Scientist: The target is a ferredoxin from Pseudonocardiaceae: MSPLGFGPTVRVLADQCAGSGACRRVAPEVFGADGRGWVVLLDPHPAAERLDQVLDAQDACPLAVIEVVDENGDPLG

The starting binder is: PPLRLSKKQIQEINRDAFANINRIGANSDAGIRLKDDIRFAMRPVAMYLDAGEEIPSAHLREVLRVYREIADIAAQ

Folding the sequences together gives this model.
Amino acid sequence: MSPLGFGPTVRVLADQCAGSGACRRVAPEVFGADGRGWVVLLDPHPAAERLDQVLDAQDACPLAVIEVVDENGDPLG
Amino acid sequence: PPLRLSKKQIQEINRDAFANINRIGANSDAGIRLKDDIRFAMRPVAMYLDAGEEIPSAHLREVLRVYREIADIAAQ
């Protein structure tokens, strides 16, 4: 549930990505892939309504390289 | 013999590998090579994890081989 109208900030440890594609399947408006199949962050500040979708993508990442934070930089997931 | 690692263990190996690469020098010639090595070793492992399938032992052995190489170089 989107609590407050503030969107999350998404960060990715892109160097540590091995390119499974889990994140872009779950949140395709936020995560993409480059020509080698590694993660590209398409929208680092998605709308608050996408918070659950972004957290699901974070949980789906097999190597846990996605960080989701609030406006203070504090972890949301 | 079959080798099994949990998802959490694989994630810890990945994080520890990158911590060691930073100690070597992430932008050094060795660091750049070792980043590629671990990322390519991890790719099939990550794909089996995403599919929810048992990871073939050969892929896990390759990850561990690269992980050990990184750790050995970081200790020098």
């Amino acid at each position: 549930m989107s609590p407050l109208g503030f969107g999350p900030t998404v960060r990715v440890l892109a160097d540590q990505c091995a390119g499974s594609g889990a994140c872009r399947r779950v949140a395709p408006e936020v995560f993409g892939a480059d020509g080698r199949g590694w993660v590209v962050l398409l929208d680092p500040h998605p709308a608050a309504e996408r918070l659950d979708q972004v957290l699901d993508a974070q949980d789906a990442c097999p190597l846990a390289v996605i960080e989701v934070v609030d406006e203070n930089g504090d972890p949301l997931g | 013999p079959p080798l099994r690692l949990s998802k959490k263990q694989i994630q810890e190996i990945n994080r520890d590998a990158f911590a060691n690469i930073n100690r070597i020098g992430a932008n050094s010639d060795a660091g750049i090579r070792l980043k590629d090595d671990i990322r390519f070793a991890m790719r099939p492992v990550a794909m089996y994890l995403d599919a929810g399938e048992e990871i073939p032992s050969a892929h896990l052995r390759e990850v561990l081989r690269v992980y050990r190489e990184i750790a050995d170089i970081a200790a020098q």

Colleague: Every structure and binding effect here is computed rather than measured.

Scientist: I'd welcome your opinion on whether A46W pushes the binder's affinity up or down.

Colleague: Far down, by prediction. In the binder's second helix, A46 nestles against target P62 and L63. Tryptophan yields no reliable pose, probably because its rings cannot fit where a methyl group sits.

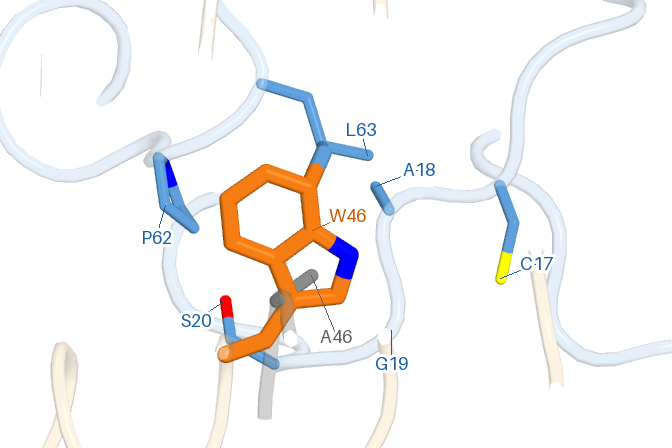
A46W is shown with the old side chain gray, the new one orange, and target residues including P62 and L63 blue. Dashes in these pictures mark polar contacts in a single prediction; the text goes by what most predictions agree on, which may be fewer bonds.

Scientist: Would the binder bind better or worse after F18Y?

Colleague: Worse, the prediction says. This first-helix ring still touches target D15 and Q16, and tyrosine adds a hydrogen bond to the D15 backbone. However, binder F40 loses contact with target W38, which may outweigh the gain.

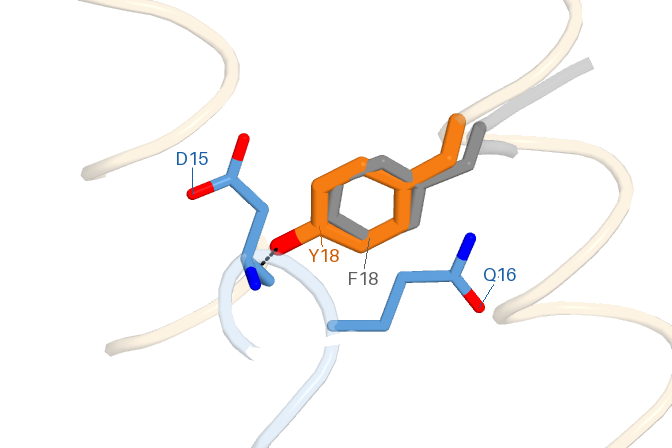
F18Y is shown beside target D15 and Q16.

Scientist: Is the R39W variant worse at binding than the parent, our best design so far?

Colleague: Yes, it's predicted to be worse. From the second helix, binder R39 hydrogen-bonds to the backbone of target A14, D15 and C17. Of these bonds, tryptophan keeps only the one to C17, and neighbouring contacts go too. Arginine's branched tip seems suited to reaching several backbone oxygens at once.

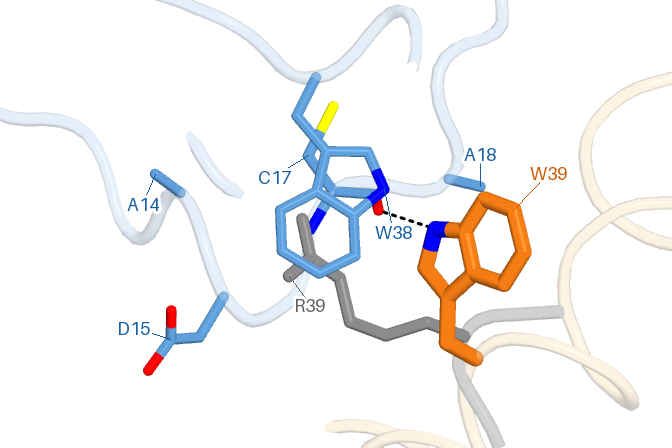
R39W is shown with target A14, D15, C17 and W38.

Scientist: What happens to binding in the R39E variant?

Colleague: It's expected to fall sharply, and no dependable pose emerges. Glutamate cannot donate arginine's hydrogen bonds, and target D15 probably repels its negative charge.

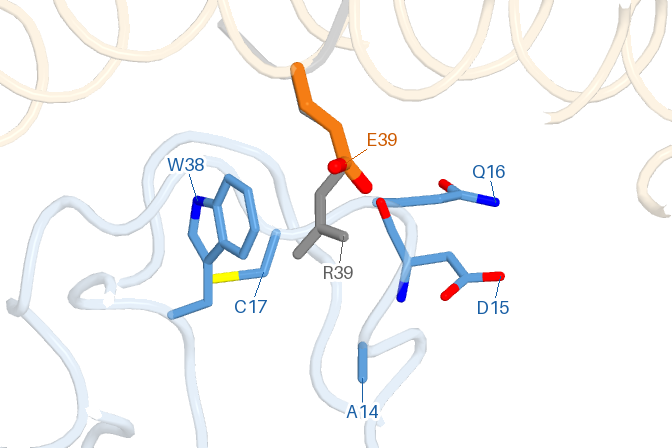
R39E is overlaid on the parent's pose near target A14, D15 and C17.

Scientist: Describe how the F18N variant binds compared with the parent.

Colleague: Its modelled binding is about the same, so the parent stays. Asparagine touches target Q16 but not D15, and binder R39 loses its bond to that aspartate's backbone. The ring appears dispensable despite those losses.

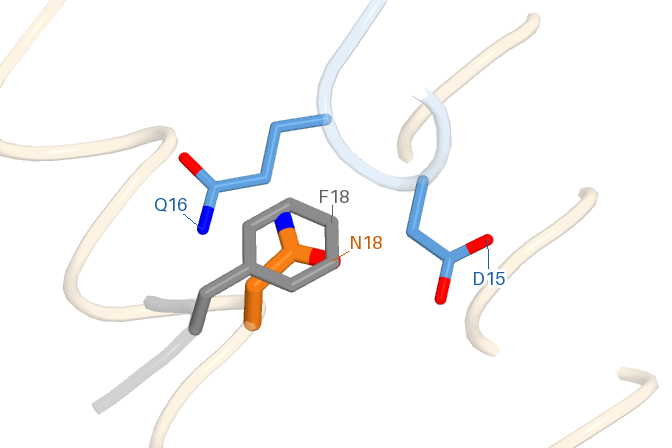
F18N is shown beside target D15 and Q16.

Scientist: In your opinion, does L49P push affinity up or down?

Colleague: Predicted affinity goes a long way down. Binder L49 rests on target P62, whereas the variant has no trustworthy pose. Proline lacks the backbone hydrogen that helices rely on, so it may distort the second helix as well as removing a hydrophobic contact.

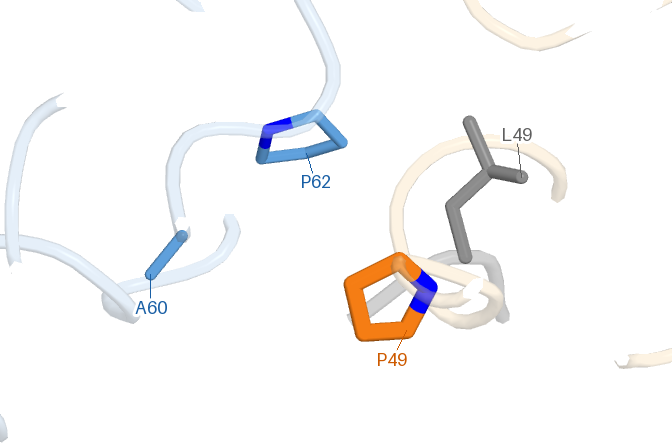
L49P is shown near target A60 and P62.

Scientist: Would binding be better or worse after K7I+M42R?

Colleague: Much worse, as modelled. In the parent, first-helix K7 meets target P62 and second-helix M42 meets target L63, but the variant cannot be placed with confidence. Burying arginine's charge against leucine is a plausible cause, though neither mutation is tested alone.

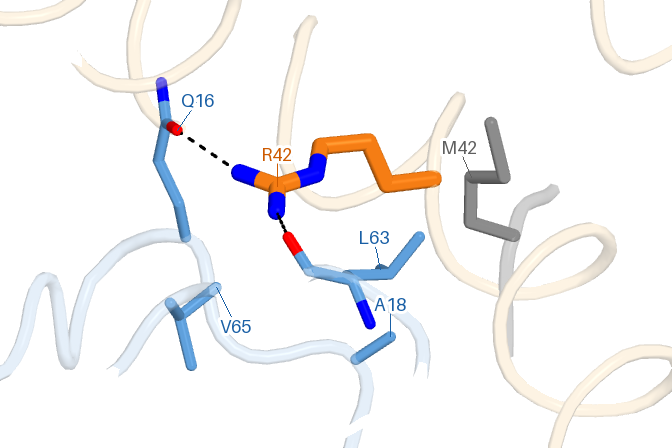
M42R is shown with target Q16, A18, L63 and V65.

Scientist: Is the F40Y variant worse at binding than the parent?

Colleague: No, it's predicted to be better, and it becomes the parent. Either ring at this second-helix position lies against target W38. Tyrosine adds a hydroxyl, but the contacts don't explain the gain.

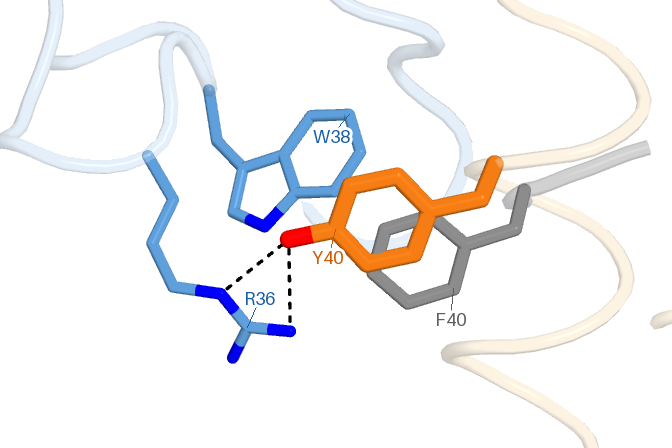
F40Y is shown beside target R36 and W38.

Scientist: What happens to binding with P1G+D29S?

Colleague: It's expected to go up, and both mutations carry forward. Binder position 1 is in a loop and position 29 in the second helix, and neither has a lasting target contact before or after. The cause is unclear, as is each mutation's share.

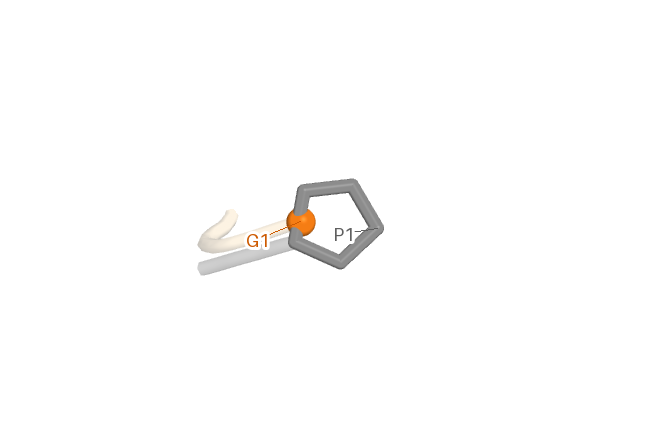
P1G is shown with no target residue close enough to draw.

Scientist: Describe how M42W binds compared with this new parent.

Colleague: Far more weakly, by prediction. Binder M42 fits against target A18 and L63, while tryptophan keeps only L63. Binder N14 also loses its bond to the target Q16 backbone. Although other contacts form, the rigid bulk probably fits less well than flexible methionine.

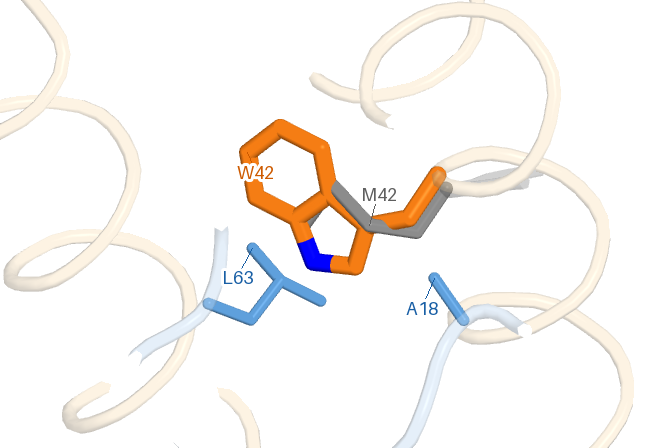
M42W is shown with target A18 and L63.

Scientist: I'd welcome your view on whether M47N+L49W moves affinity up or down.

Colleague: Steeply down, in the prediction. Binder M47, in the second helix, only grazes target S20, and asparagine makes no lasting contact. Binder W49 keeps target P62 and bonds to the A60 backbone, but the pose shifts: binder K7 leaves P62 and binder Q11 changes backbone partners. That rearrangement may be the cost, though I can't assign it to either mutation.

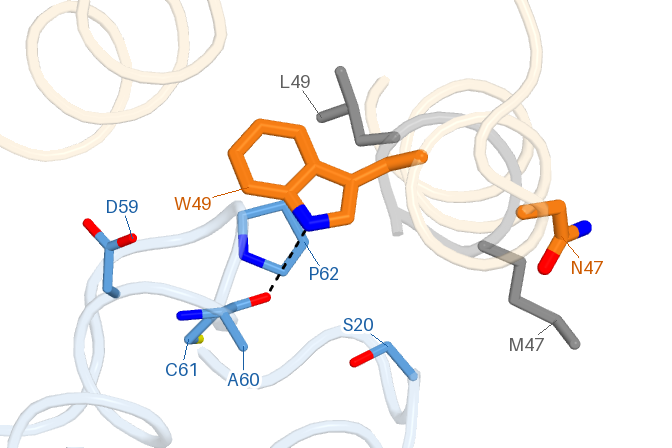
M47N+L49W is shown with target S20, A60 and P62.

Scientist: Would the binder do better or worse after Y40E+M47I?

Colleague: Its computed binding is worse. Binder I47 brushes target S20 as methionine does. Binder E40 still touches target W38 and gains a salt bridge to target R36. Yet binder R43 now lies near that same positive charge and loses its bond to the target A18 backbone, which may outweigh the bridge. The mutations' effects aren't separated.

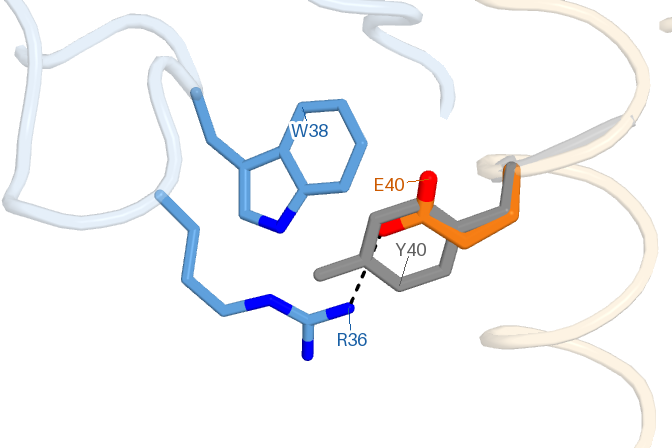
Y40E is shown beside target R36 and W38.

Scientist: Is Y40W worse at binding than the parent?

Colleague: No, they're predicted to be comparable, so Y40 stays. Tryptophan keeps the contact with target W38, and binder R43 gains one with target A18. This site appears to have room for a larger ring.

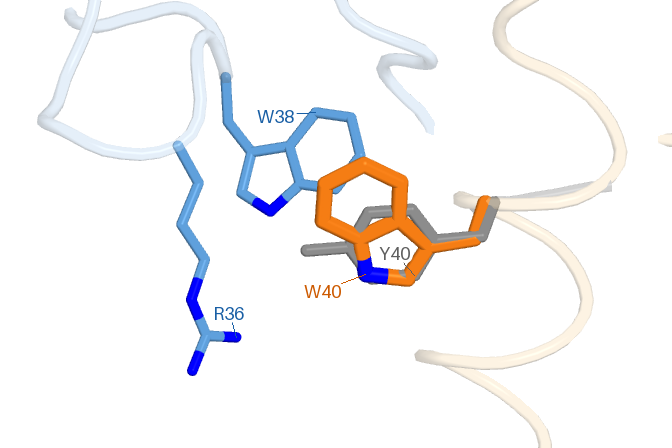
Y40W is shown beside target R36 and W38.

Scientist: What happens to binding in the R43Q variant?

Colleague: It's expected to drop. From the second helix, binder R43 bonds to the backbone of target A18 and R36 and leans on W38. Glutamine merely skims A18, probably because it is too short to span the site.

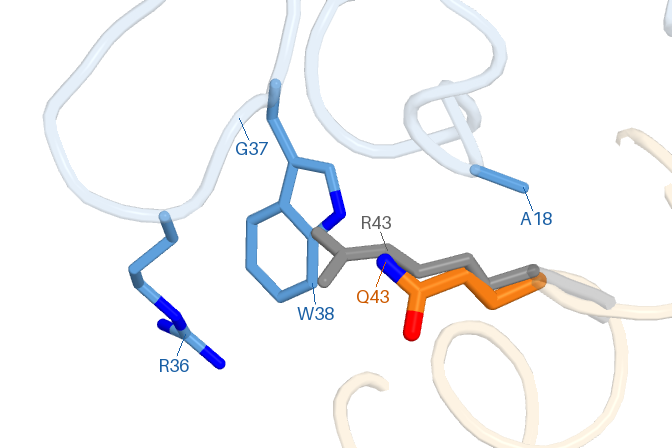
R43Q is shown with target A18, R36 and W38.

Scientist: Describe how R15L binds relative to the parent.

Colleague: More weakly, as modelled. At this first-helix position, arginine and leucine both make only glancing contact with target Q16, so the contacts leave the loss unexplained.

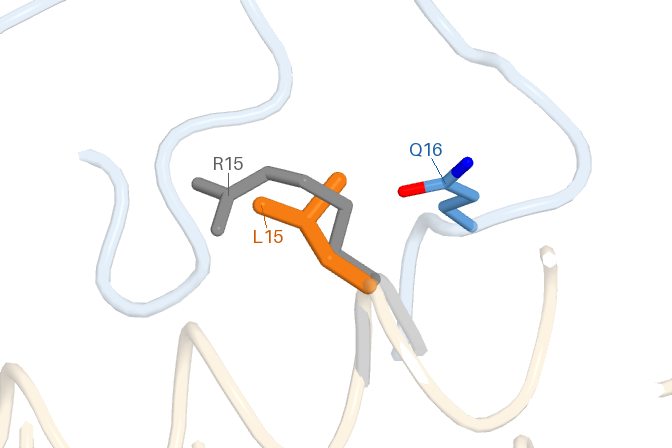
R15L is shown near target Q16.

Scientist: On the current parent, would you say R39E pushes affinity up or down?

Colleague: Again the prediction is far down, with no reliable pose. The mutations kept so far apparently cannot make up for losing arginine's backbone bonds and placing an acid beside target D15.

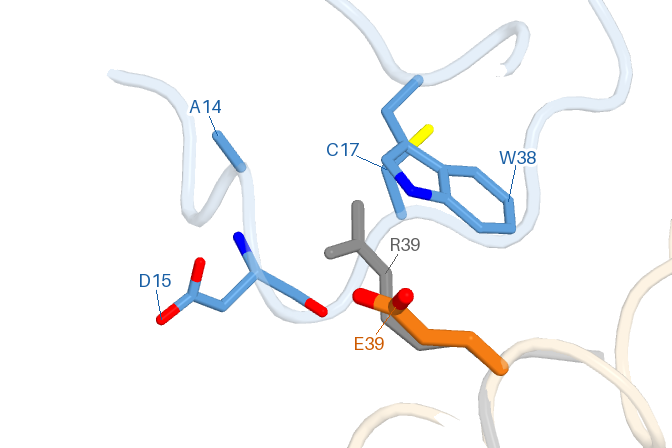
R39E is overlaid on the parent's pose near target A14, D15, C17 and W38.

Scientist: Would binding be better or worse after Q11Y?

Colleague: Much worse, by prediction. In the first helix, binder Q11 bonds to the backbone of target P62 and touches L63 and A64. Tyrosine keeps the latter contacts but loses the bond, suggesting that a well-placed amide matters more here than extra surface.

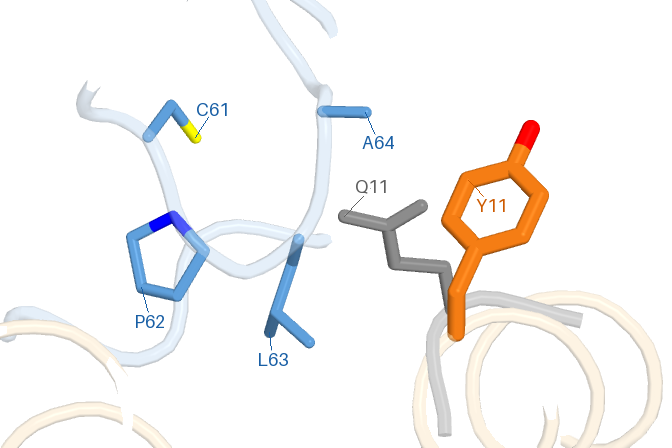
Q11Y is shown with target P62, L63 and A64.

Scientist: Is the N14H variant worse at binding than the parent?

Colleague: No, its computed binding is better, and it becomes the parent. Histidine preserves this first-helix position's bond to the target Q16 backbone and adds contact with target L63. Binder R15 also gains bonds to the backbone of target L63 and A64. The ring seems useful because it can both pack and hydrogen-bond.

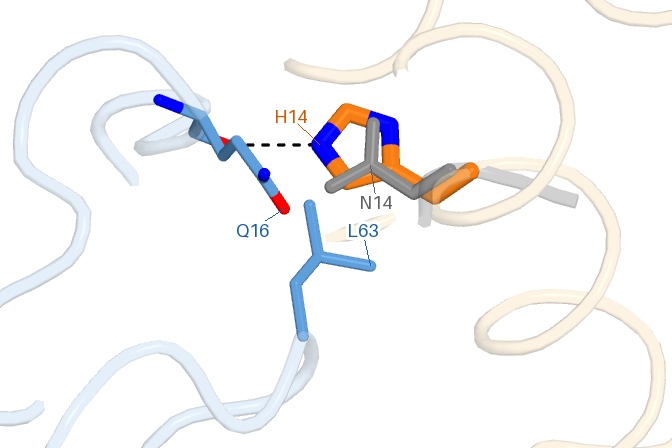
N14H is shown with target Q16 and L63.

Scientist: What happens to binding with F18Q?

Colleague: It's predicted to go down. Glutamine keeps target Q16 but loses D15, and binder M42 loses target A18. Since asparagine gives up D15 without clear cost in an earlier parent, the change at M42 or the different background may matter more.

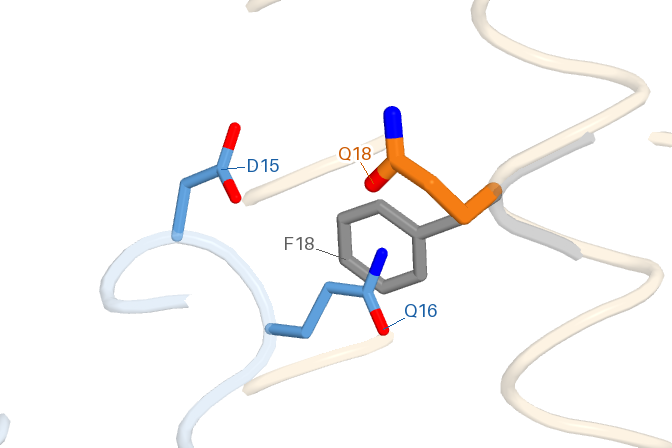
F18Q is shown beside target D15 and Q16.

Scientist: Which design is best overall?

Colleague: The one carrying P1G+N14H+D29S+F40Y, which has a confidently modelled interface and is predicted to bind far better than the start: GPLRLSKKQIQEIHRDAFANINRIGANSSAGIRLKDDIRYAMRPVAMYLDAGEEIPSAHLREVLRVYREIADIAAQ

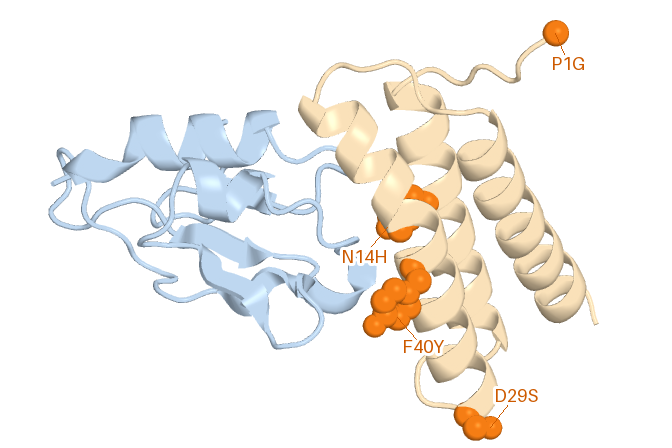
The final complex is shown with the target pale blue, the binder pale orange, and side chains that differ from the start as orange spheres.

Scientist: What does this target want from a binder?

Colleague: The predictions favor side chains that hydrogen-bond to its exposed backbone. On the binder, that means arginine at 39 for target A14, D15 and C17, arginine at 43 for A18 and R36, glutamine at 11 for P62, histidine at 14 for Q16, and arginine at 15 for L63 and A64.

Around target P62 and L63, they favor a close hydrophobic fit from the binder's small A46, flexible M42 and helix-friendly L49. Tyrosine or tryptophan at binder position 40 suits target W38, and no tested replacement beats binder F18. Binder K35, D36 and D50 form salt bridges with target D15, R36 and R25 respectively, though no trial tests their worth.

They argue against bulky rings at binder positions 11, 39, 42 and 46, an acid at 39, and proline at 49. They also suggest judging any new hydrogen bond or salt bridge by the contacts it displaces.